Target, the outer membrane lipoprotein carrier protein LolA from Sutterella sp. AM11-39 (possibly one domain of it): MRLRFVLPCLLIASIPAFGQSSSESEACLRNIAEVLQPQARLTADFRMQKFVPGVTRPLPGKGRVVSDPVDGLIWETTFPLQHVRVFGKKYYAVTDEKGELRVHEHQAADFMSDLTSRSSEELIMLLNRSFFVSCSKKDNAYSLILSPKNGTLANYLTEFALAAQDGKVTHATITQTDGTITRLQFDNVKLPAEAAARDDAFFARVR

Starting binder, a nanobody of 113 residues: QVQLVESGGGLVQPGRSLRLSCAASGYDISIYAMAWYRQAPGKQRELVASITSRDKTYYADSVKGRFTISRDNGKNTVYLQMNSLKPEDTAVYYCNVPIFDYWGQGTQVTVSS

Folding the sequences together gives this model.
Amino acid sequence: MRLRFVLPCLLIASIPAFGQSSSESEACLRNIAEVLQPQARLTADFRMQKFVPGVTRPLPGKGRVVSDPVDGLIWETTFPLQHVRVFGKKYYAVTDEKGELRVHEHQAADFMSDLTSRSSEELIMLLNRSFFVSCSKKDNAYSLILSPKNGTLANYLTEFALAAQDGKVTHATITQTDGTITRLQFDNVKLPAEAAARDDAFFARVR
Amino acid sequence: QVQLVESGGGLVQPGRSLRLSCAASGYDISIYAMAWYRQAPGKQRELVASITSRDKTYYADSVKGRFTISRDNGKNTVYLQMNSLKPEDTAVYYCNVPIFDYWGQGTQVTVSS
Repeated sequence: MRLRFVLPCLLIASIPAFGQSSSESEACLRNIAEVLQPQARLTADFRMQKFVPGVTRPLPGKGRVVSDPVDGLIWETTFPLQHVRVFGKKYYAVTDEKGELRVHEHQAADFMSDLTSRSSEELIMLLNRSFFVSCSKKDNAYSLILSPKNGTLANYLTEFALAAQDGKVTHATITQTDGTITRLQFDNVKLPAEAAARDDAFFARVR
Repeated sequence: QVQLVESGGGLVQPGRSLRLSCAASGYDISIYAMAWYRQAPGKQRELVASITSRDKTYYADSVKGRFTISRDNGKNTVYLQMNSLKPEDTAVYYCNVPIFDYWGQGTQVTVSS
């Protein structure tokens, strides 16, 4: 009788590694997409600090954001200089040096344009194609990490990170390859927010 | 409650090495980028090194080639290996979580003969 001492090797089932199934990652990304693309008008204030290597003080910034599921996105910087970016489905507008909004057609691979022009499923596909994506959830806190896989973007961006709590974005960082770290903090979130005539005038420019 | 506790500082002679540790509690260091800053007397804080969630590193020019940032997610700890120390490296060193602006209390490093 041959003893099969190799039989333990044949019967050793793979011990499941601790890890995420694709369905858990997919669910996390869908939740983040809902946070990034709210189904009602949202307004928020933001503060920004840009930490540039070789500069002794972080560069400050602040402003406001308006998101609307039909009209698009307004990103308005109020400090250090007044500057407005408005994004619709096909067009966007940017304040020029004279303070006038200039309207442009969307360009491919612009995240703000993609955020306003694509479905959540198209956005998720685009993210997975272009980035190493890490998405995790603990209680009502979500974290999204995007690291460019390759290409021109990887020459400039090392990582985009986002934190959301209770269905709302709270913090973000942009880490550049030159060591620059931009920190964003969002507060005074209103969801749903009331329409405002000034905001609607901005949105009208990109309809 | 988040705490970042730096350790491993001290007084050393030029040319020697130190390893700083930043032990975190109430916070998982593997999720977001981590950084080391330093502040010399009378100066502003400056970035020394950073490490992303995927272990991509950045170093200030003044420390490049001499300092190494790393982390051990299993120990929830971030390290700064400091080799070939110079008097100009004398500072309080701080561990930082950039996204939430969390800071430790700092650890003193003094490089002096």

LolA ferries lipoproteins across the periplasm of Gram-negative bacteria. The nanobody was placed against a set of its β-strands and the loop from V52 to P58. This surface is mixed: I145, A161, L162, A163, A172 and I181 are hydrophobic, S143, T158 and T175 are polar, and E159 and R183 carry opposite charges.

In the starting model, three binder loops shared the work. Y32 in CDR1 reached S143, I145, A161 and L162. In CDR2, T52 and S53 met E159, while Y58 lay against P53, D178 and G179. In CDR3, I99 covered A161, L162, H171, A172 and T173, with P98 beside it on I181. Binder residues are numbered straight along the chain, not by an antibody scheme.

Every structure and every change in binding described here was computed by a prediction model; nothing was tested at the bench. Each mutant was compared with the template, the best design up to that point.

### Mutant 1: S53K

The first substitution exchanged S53, in CDR2, for lysine, and computed binding went down sharply. The template stayed as it was. S53 had made two hydrogen bonds to the target's E159, one through its backbone and one through its side chain. With K53 the model no longer settled on a reliable placement, so no new contacts can be read. Lysine's positive charge might have been expected to suit E159, but its long chain was probably too bulky for a place that had held a small serine.

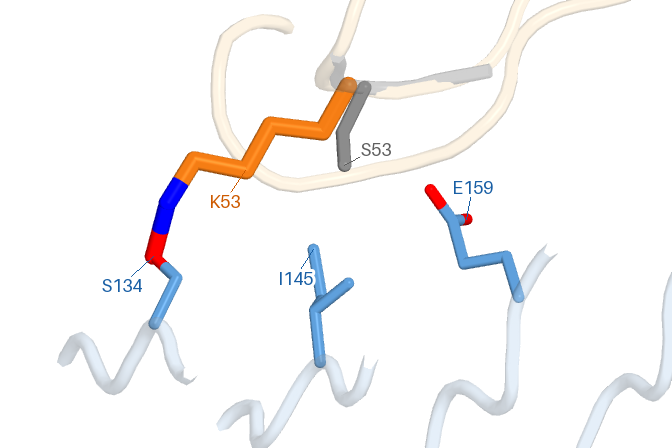
Close-up of S53K, with the old side chain in gray, the new one in orange and target residues S134, I145 and E159 in blue. These views use one predicted model apiece and draw its polar contacts as dashes; the text goes by what most predictions agree on, which may be fewer bonds.

### Mutant 2: I99T

Threonine replaced I99 in CDR3, with a large predicted loss; the template was kept. I99 had rested on the target's A161, L162, H171, A172 and T173, a mostly nonpolar group. The mutant gave no dependable pose. Threonine is smaller and carries a hydroxyl, so it likely offered this surface too little hydrophobic contact.

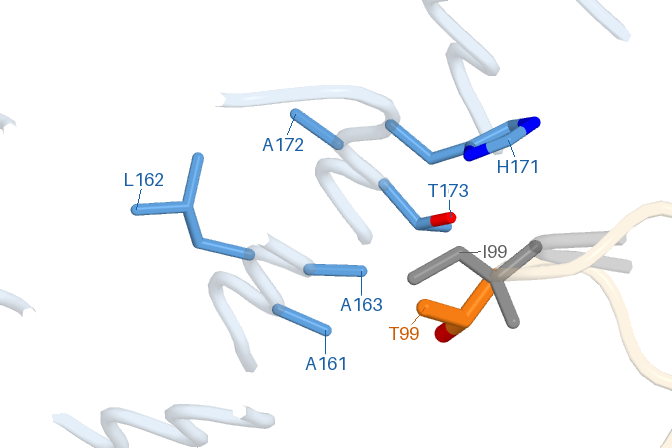
Close-up of I99T, with target residues A161, L162, A163, H171, A172 and T173.

### Mutant 3: I99Y

The same isoleucine was next changed to tyrosine. This too was a much poorer predicted binder, and the template did not change. The new side chain was larger than isoleucine rather than smaller, yet the model again lost its confidence in how the two proteins met. A plausible reading is that the bulky ring, with its polar hydroxyl, did not fit where I99 had sat against A161, L162 and A172.

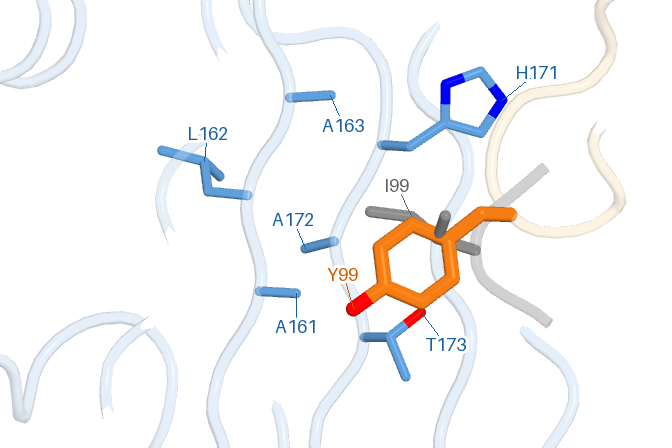
Close-up of I99Y, with target residues A161, L162, A163, H171, A172 and T173.

### Mutant 4: Y32V

Valine took the place of Y32 in CDR1, and the predicted effect was strongly negative. The template carried on unchanged. Y32 had done two jobs: its ring lay against S143, I145 and A161, and its side chain hydrogen-bonded to the backbone of the target's L162. Valine has neither the ring nor the hydroxyl, which probably explains why no trustworthy pose remained.

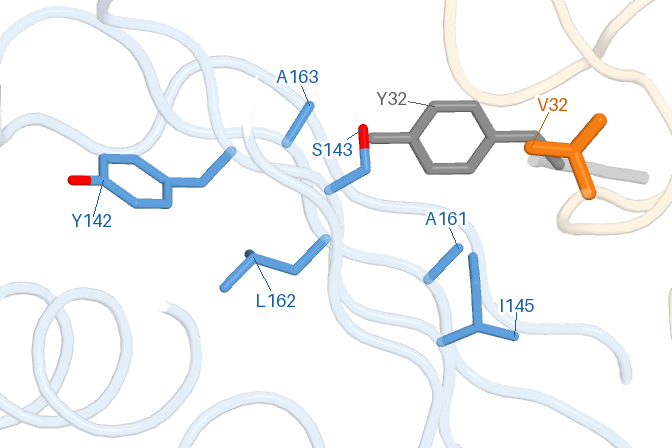
Close-up of Y32V, with target residues Y142, S143, I145, A161, L162 and A163.

### Mutant 5: I31V

I31, next to Y32 in CDR1, became valine, and computed binding was essentially unchanged. The substitution was not carried forward. I31 had only grazed the target's S143 and I145, and V31 did the same. The two side chains are both hydrophobic and differ by one carbon, so a neutral result is unsurprising.

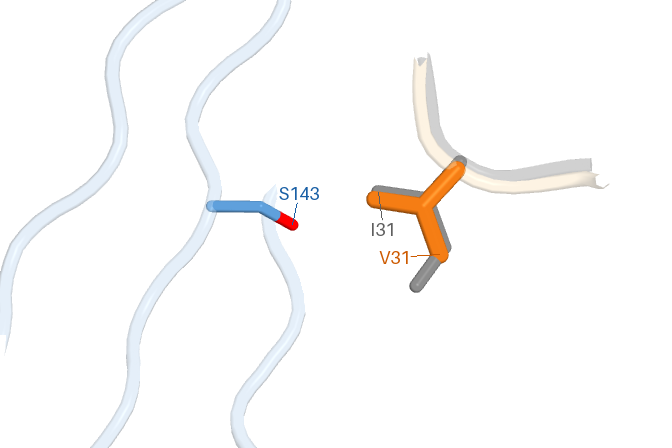
Close-up of I31V, with target residue S143.

### Mutant 6: P98W

In CDR3, P98 was swapped for tryptophan, which was predicted to be very harmful; the template stood. P98 had sat against the target's I181 and used its backbone for a hydrogen bond to R183. The mutant had no pose firm enough to interpret. Tryptophan is hydrophobic, as I181 would seem to favor, but it is far larger than proline, and size is the likeliest problem.

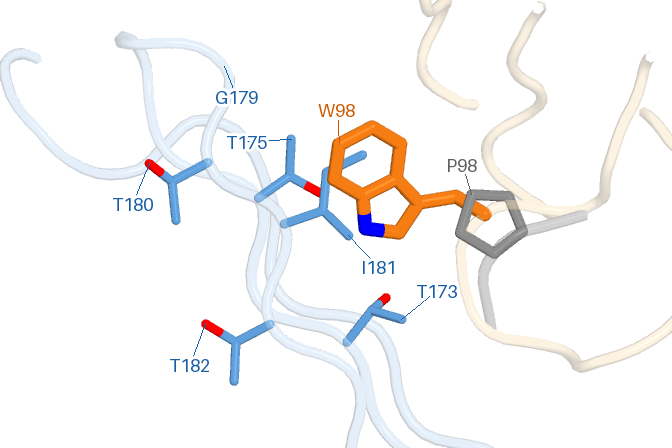
Close-up of P98W, laid onto the earlier design's pose, with target residues T173, T175, G179, T180, I181 and T182.

### Mutant 7: Y58V

Y58, in CDR2, was replaced by valine, and computed binding went down, though less drastically than in the severest cases. The template was retained. Y58 had covered the target's P53, D178 and G179, whereas V58 kept only G179. Elsewhere, the binder's Y32 gained a hydrogen bond to S143, which did not make up the difference. The smaller side chain, without a ring, presumably left too much of this area uncovered.

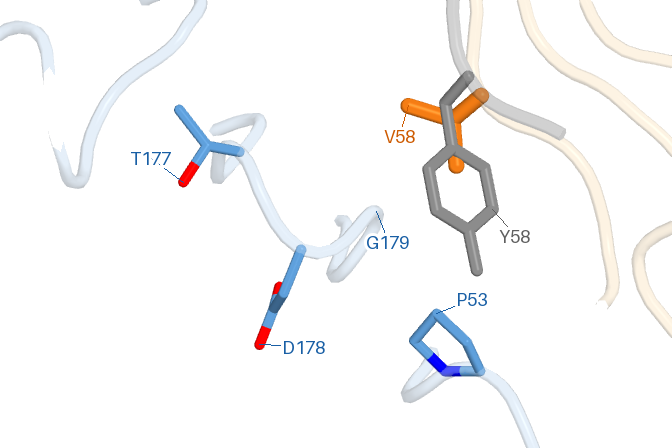
Close-up of Y58V, with target residues P53, T177, D178 and G179.

### Mutant 8: A33D

Aspartate replaced A33 in CDR1, and the result was a far poorer predicted binder. The template was not altered. A33 had made only slight contact with the target's E159, and the model could not place the mutant with confidence. Putting a negative charge near the negative E159 probably caused repulsion.

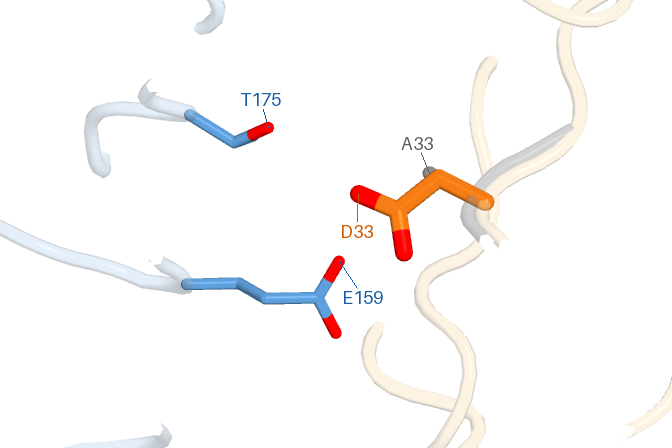
Close-up of A33D, laid onto the earlier design's pose, with target residues E159 and T175.

### Mutant 9: I31R

The I31 position was revisited, this time with arginine, and the predicted loss was large. The template remained in place. R31 came near more of the target than I31 had, lightly touching S136, K137, K138, S143 and I145, and Y32 gained a hydrogen bond to S143. More neighbors did not mean better binding here. Two of them are lysines, so repulsion between positive charges is a reasonable explanation.

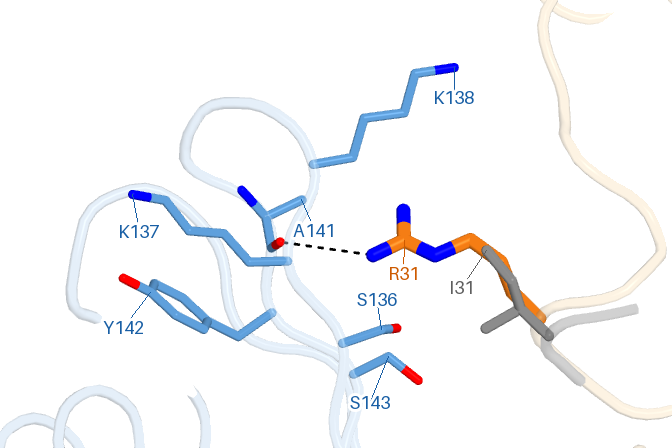
Close-up of I31R, with target residues S136, K137, K138, A141, Y142 and S143.

### Mutant 10: S53H

Histidine was put in place of S53, and again computed binding fell steeply. The template was unchanged. As with lysine, the reliable pose disappeared, and with it any view of the two hydrogen bonds to E159. Both replacements were much larger than serine, which fits the idea that there was little room at this position.

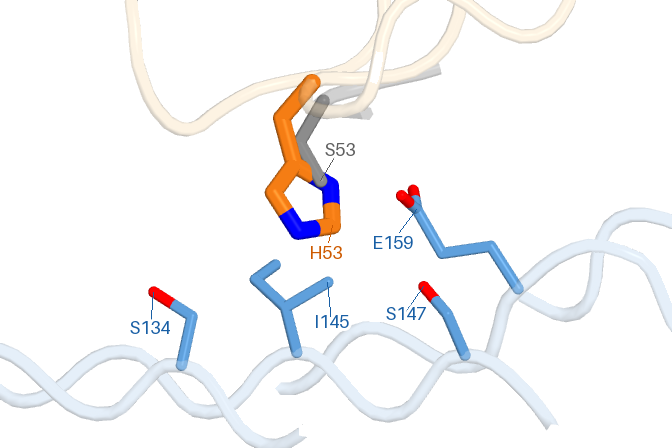
Close-up of S53H, laid onto the earlier design's pose, with target residues S134, I145, S147 and E159.

### Mutant 11: T52S

T52, beside S53 in CDR2, was trimmed to serine, and the substitution was predicted to be very damaging. The template held. T52 had rested against the target's E159; serine keeps the hydroxyl and loses only a methyl group. The model found no confident arrangement, but the contacts do not explain so large an effect from so small a change.

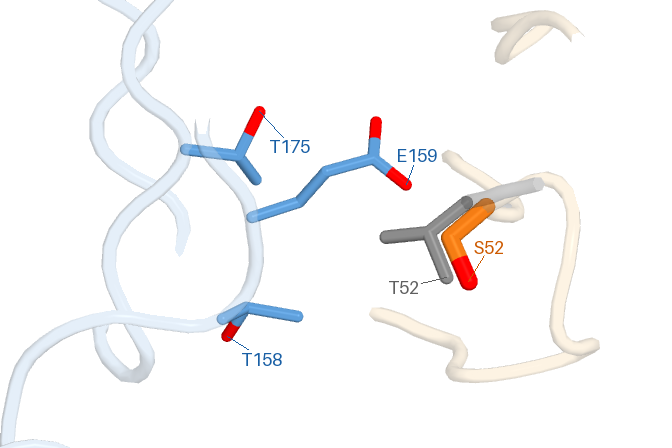
Close-up of T52S, laid onto the earlier design's pose, with target residues T158, E159 and T175.

### Mutant 12: I99L

I99 was changed to leucine, and computed binding went up. This mutant became the new template. L99 kept all five of isoleucine's target contacts and added A163. Other parts shifted too: Y32 gave up A161 and its bond to the backbone of L162 but gained one to S143, E46 met G54 and T56, and T52 no longer pressed on E159. Leucine is as hydrophobic as isoleucine but branches differently, which may have let it cover this nonpolar patch more fully.

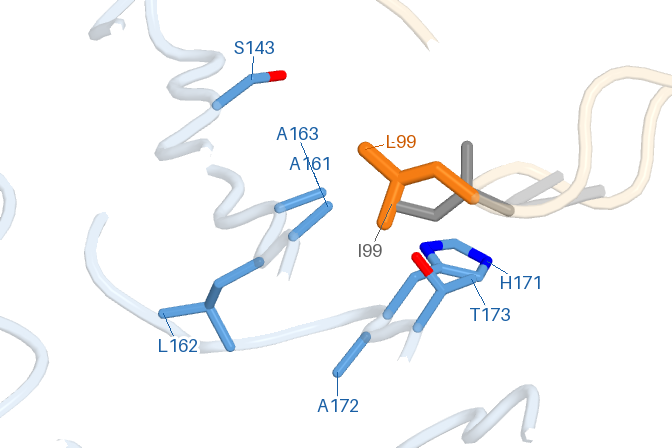
Close-up of I99L, with target residues S143, A161, L162, A163, H171, A172 and T173.

### Mutant 13: P98Q

With L99 in place, P98 was changed to glutamine, a substitution with a strongly negative predicted effect. The template kept its proline. Q98 still touched the target's I181, but contacts elsewhere fell away: E46 left G54, and L47 lost both P53 and a backbone hydrogen bond with G54. Glutamine is polar and more flexible than proline, so it may have supported this part of the interface less well.

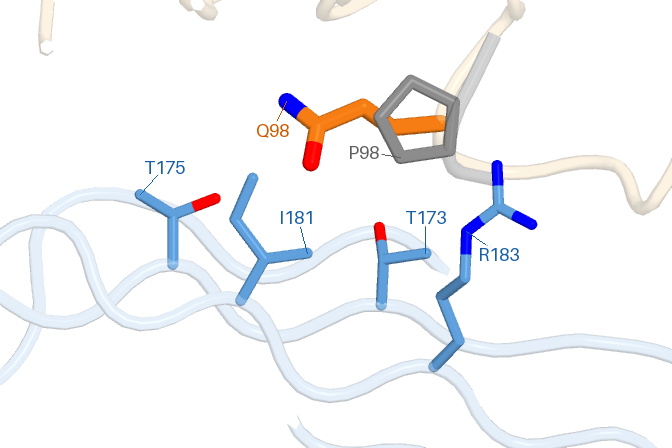
Close-up of P98Q, with target residues T173, T175, I181 and R183.

### Mutant 14: Y58F

Y58 was changed to phenylalanine, which removes only the hydroxyl, and the result was a better predicted binder. It became the template. In the previous one, Y58 had hydrogen-bonded to the target's T158 and lain against T158, T175, T177, D178 and G179. F58 lost the bond and T177 but held the other four. The ring seems to have mattered more than the hydroxyl, whose removal may have spared the cost of burying a polar group.

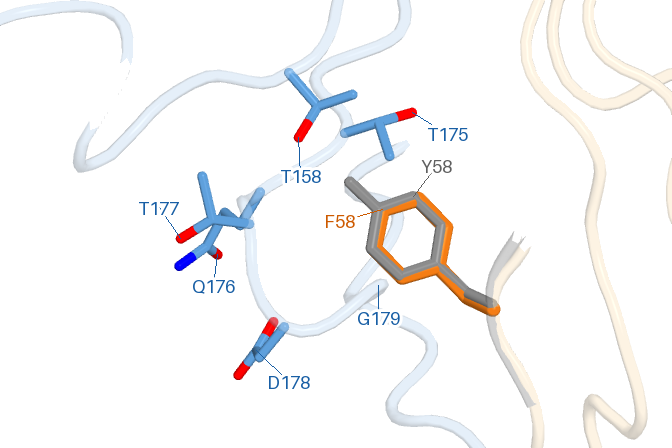
Close-up of Y58F, with target residues T158, T175, Q176, T177, D178 and G179.

### Mutant 15: I29L

Leucine replaced I29 in CDR1, and the model saw practically no difference, so the template was left alone. Neither side chain had a steady contact with the target, which fits the flat result.

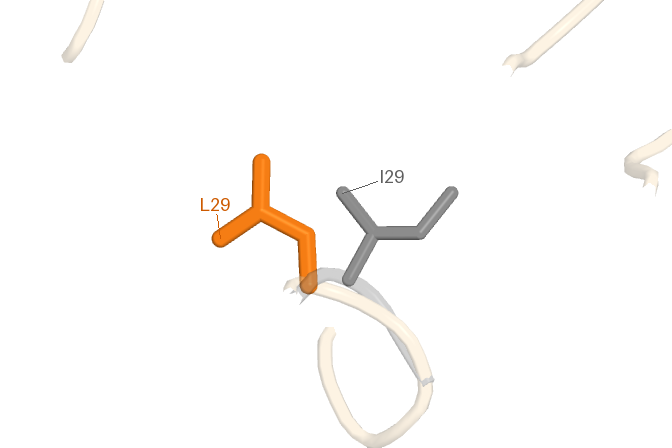
Close-up of I29L, where no target residue is close enough to be drawn.

### The final design

The best design was the mutant 14 sequence, carrying I99L and Y58F. Its computed binding was far better than the starting nanobody's, and its modelled interface was confident.

Final binder: QVQLVESGGGLVQPGRSLRLSCAASGYDISIYAMAWYRQAPGKQRELVASITSRDKTFYADSVKGRFTISRDNGKNTVYLQMNSLKPEDTAVYYCNVPLFDYWGQGTQVTVSS

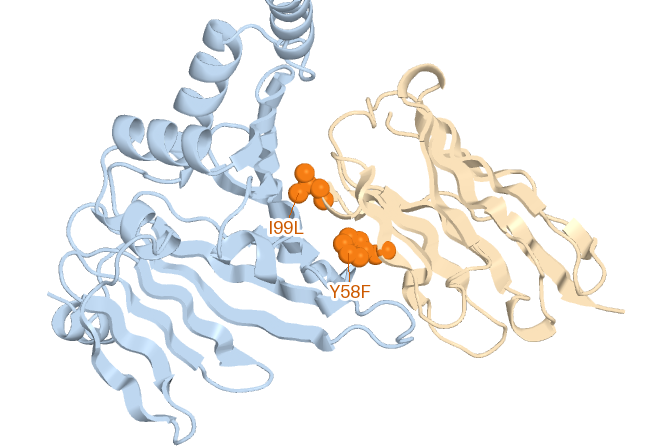
The whole final complex, with the target in pale blue, the binder in pale orange and the side chains that differ from the start as orange spheres.

### What this target wants from a binder

The predictions favor a medium-sized hydrophobic side chain at position 99, over A161, L162, A163 and A172. Leucine did best, isoleucine was workable, and threonine and tyrosine failed. Position 58 favors an aromatic ring against T158, T175, D178 and G179, with phenylalanine ahead of tyrosine and valine behind both.

Near E159, the predictions favor keeping S53 small and avoiding added negative charge at position 33. T52 is best left alone, though the reason is unclear. Proline is preferred at 98 beside I181, over both a bulky tryptophan and a polar glutamine. Y32 should stay aromatic rather than become valine, while position 31 tolerates small hydrophobic changes but not a positive charge near K137 and K138.

The final model also shows D101 in a salt bridge with R183, and E46 and L47 against the loop containing P53, G54 and T56. Those residues were never varied, so their importance is only suggested by the contacts.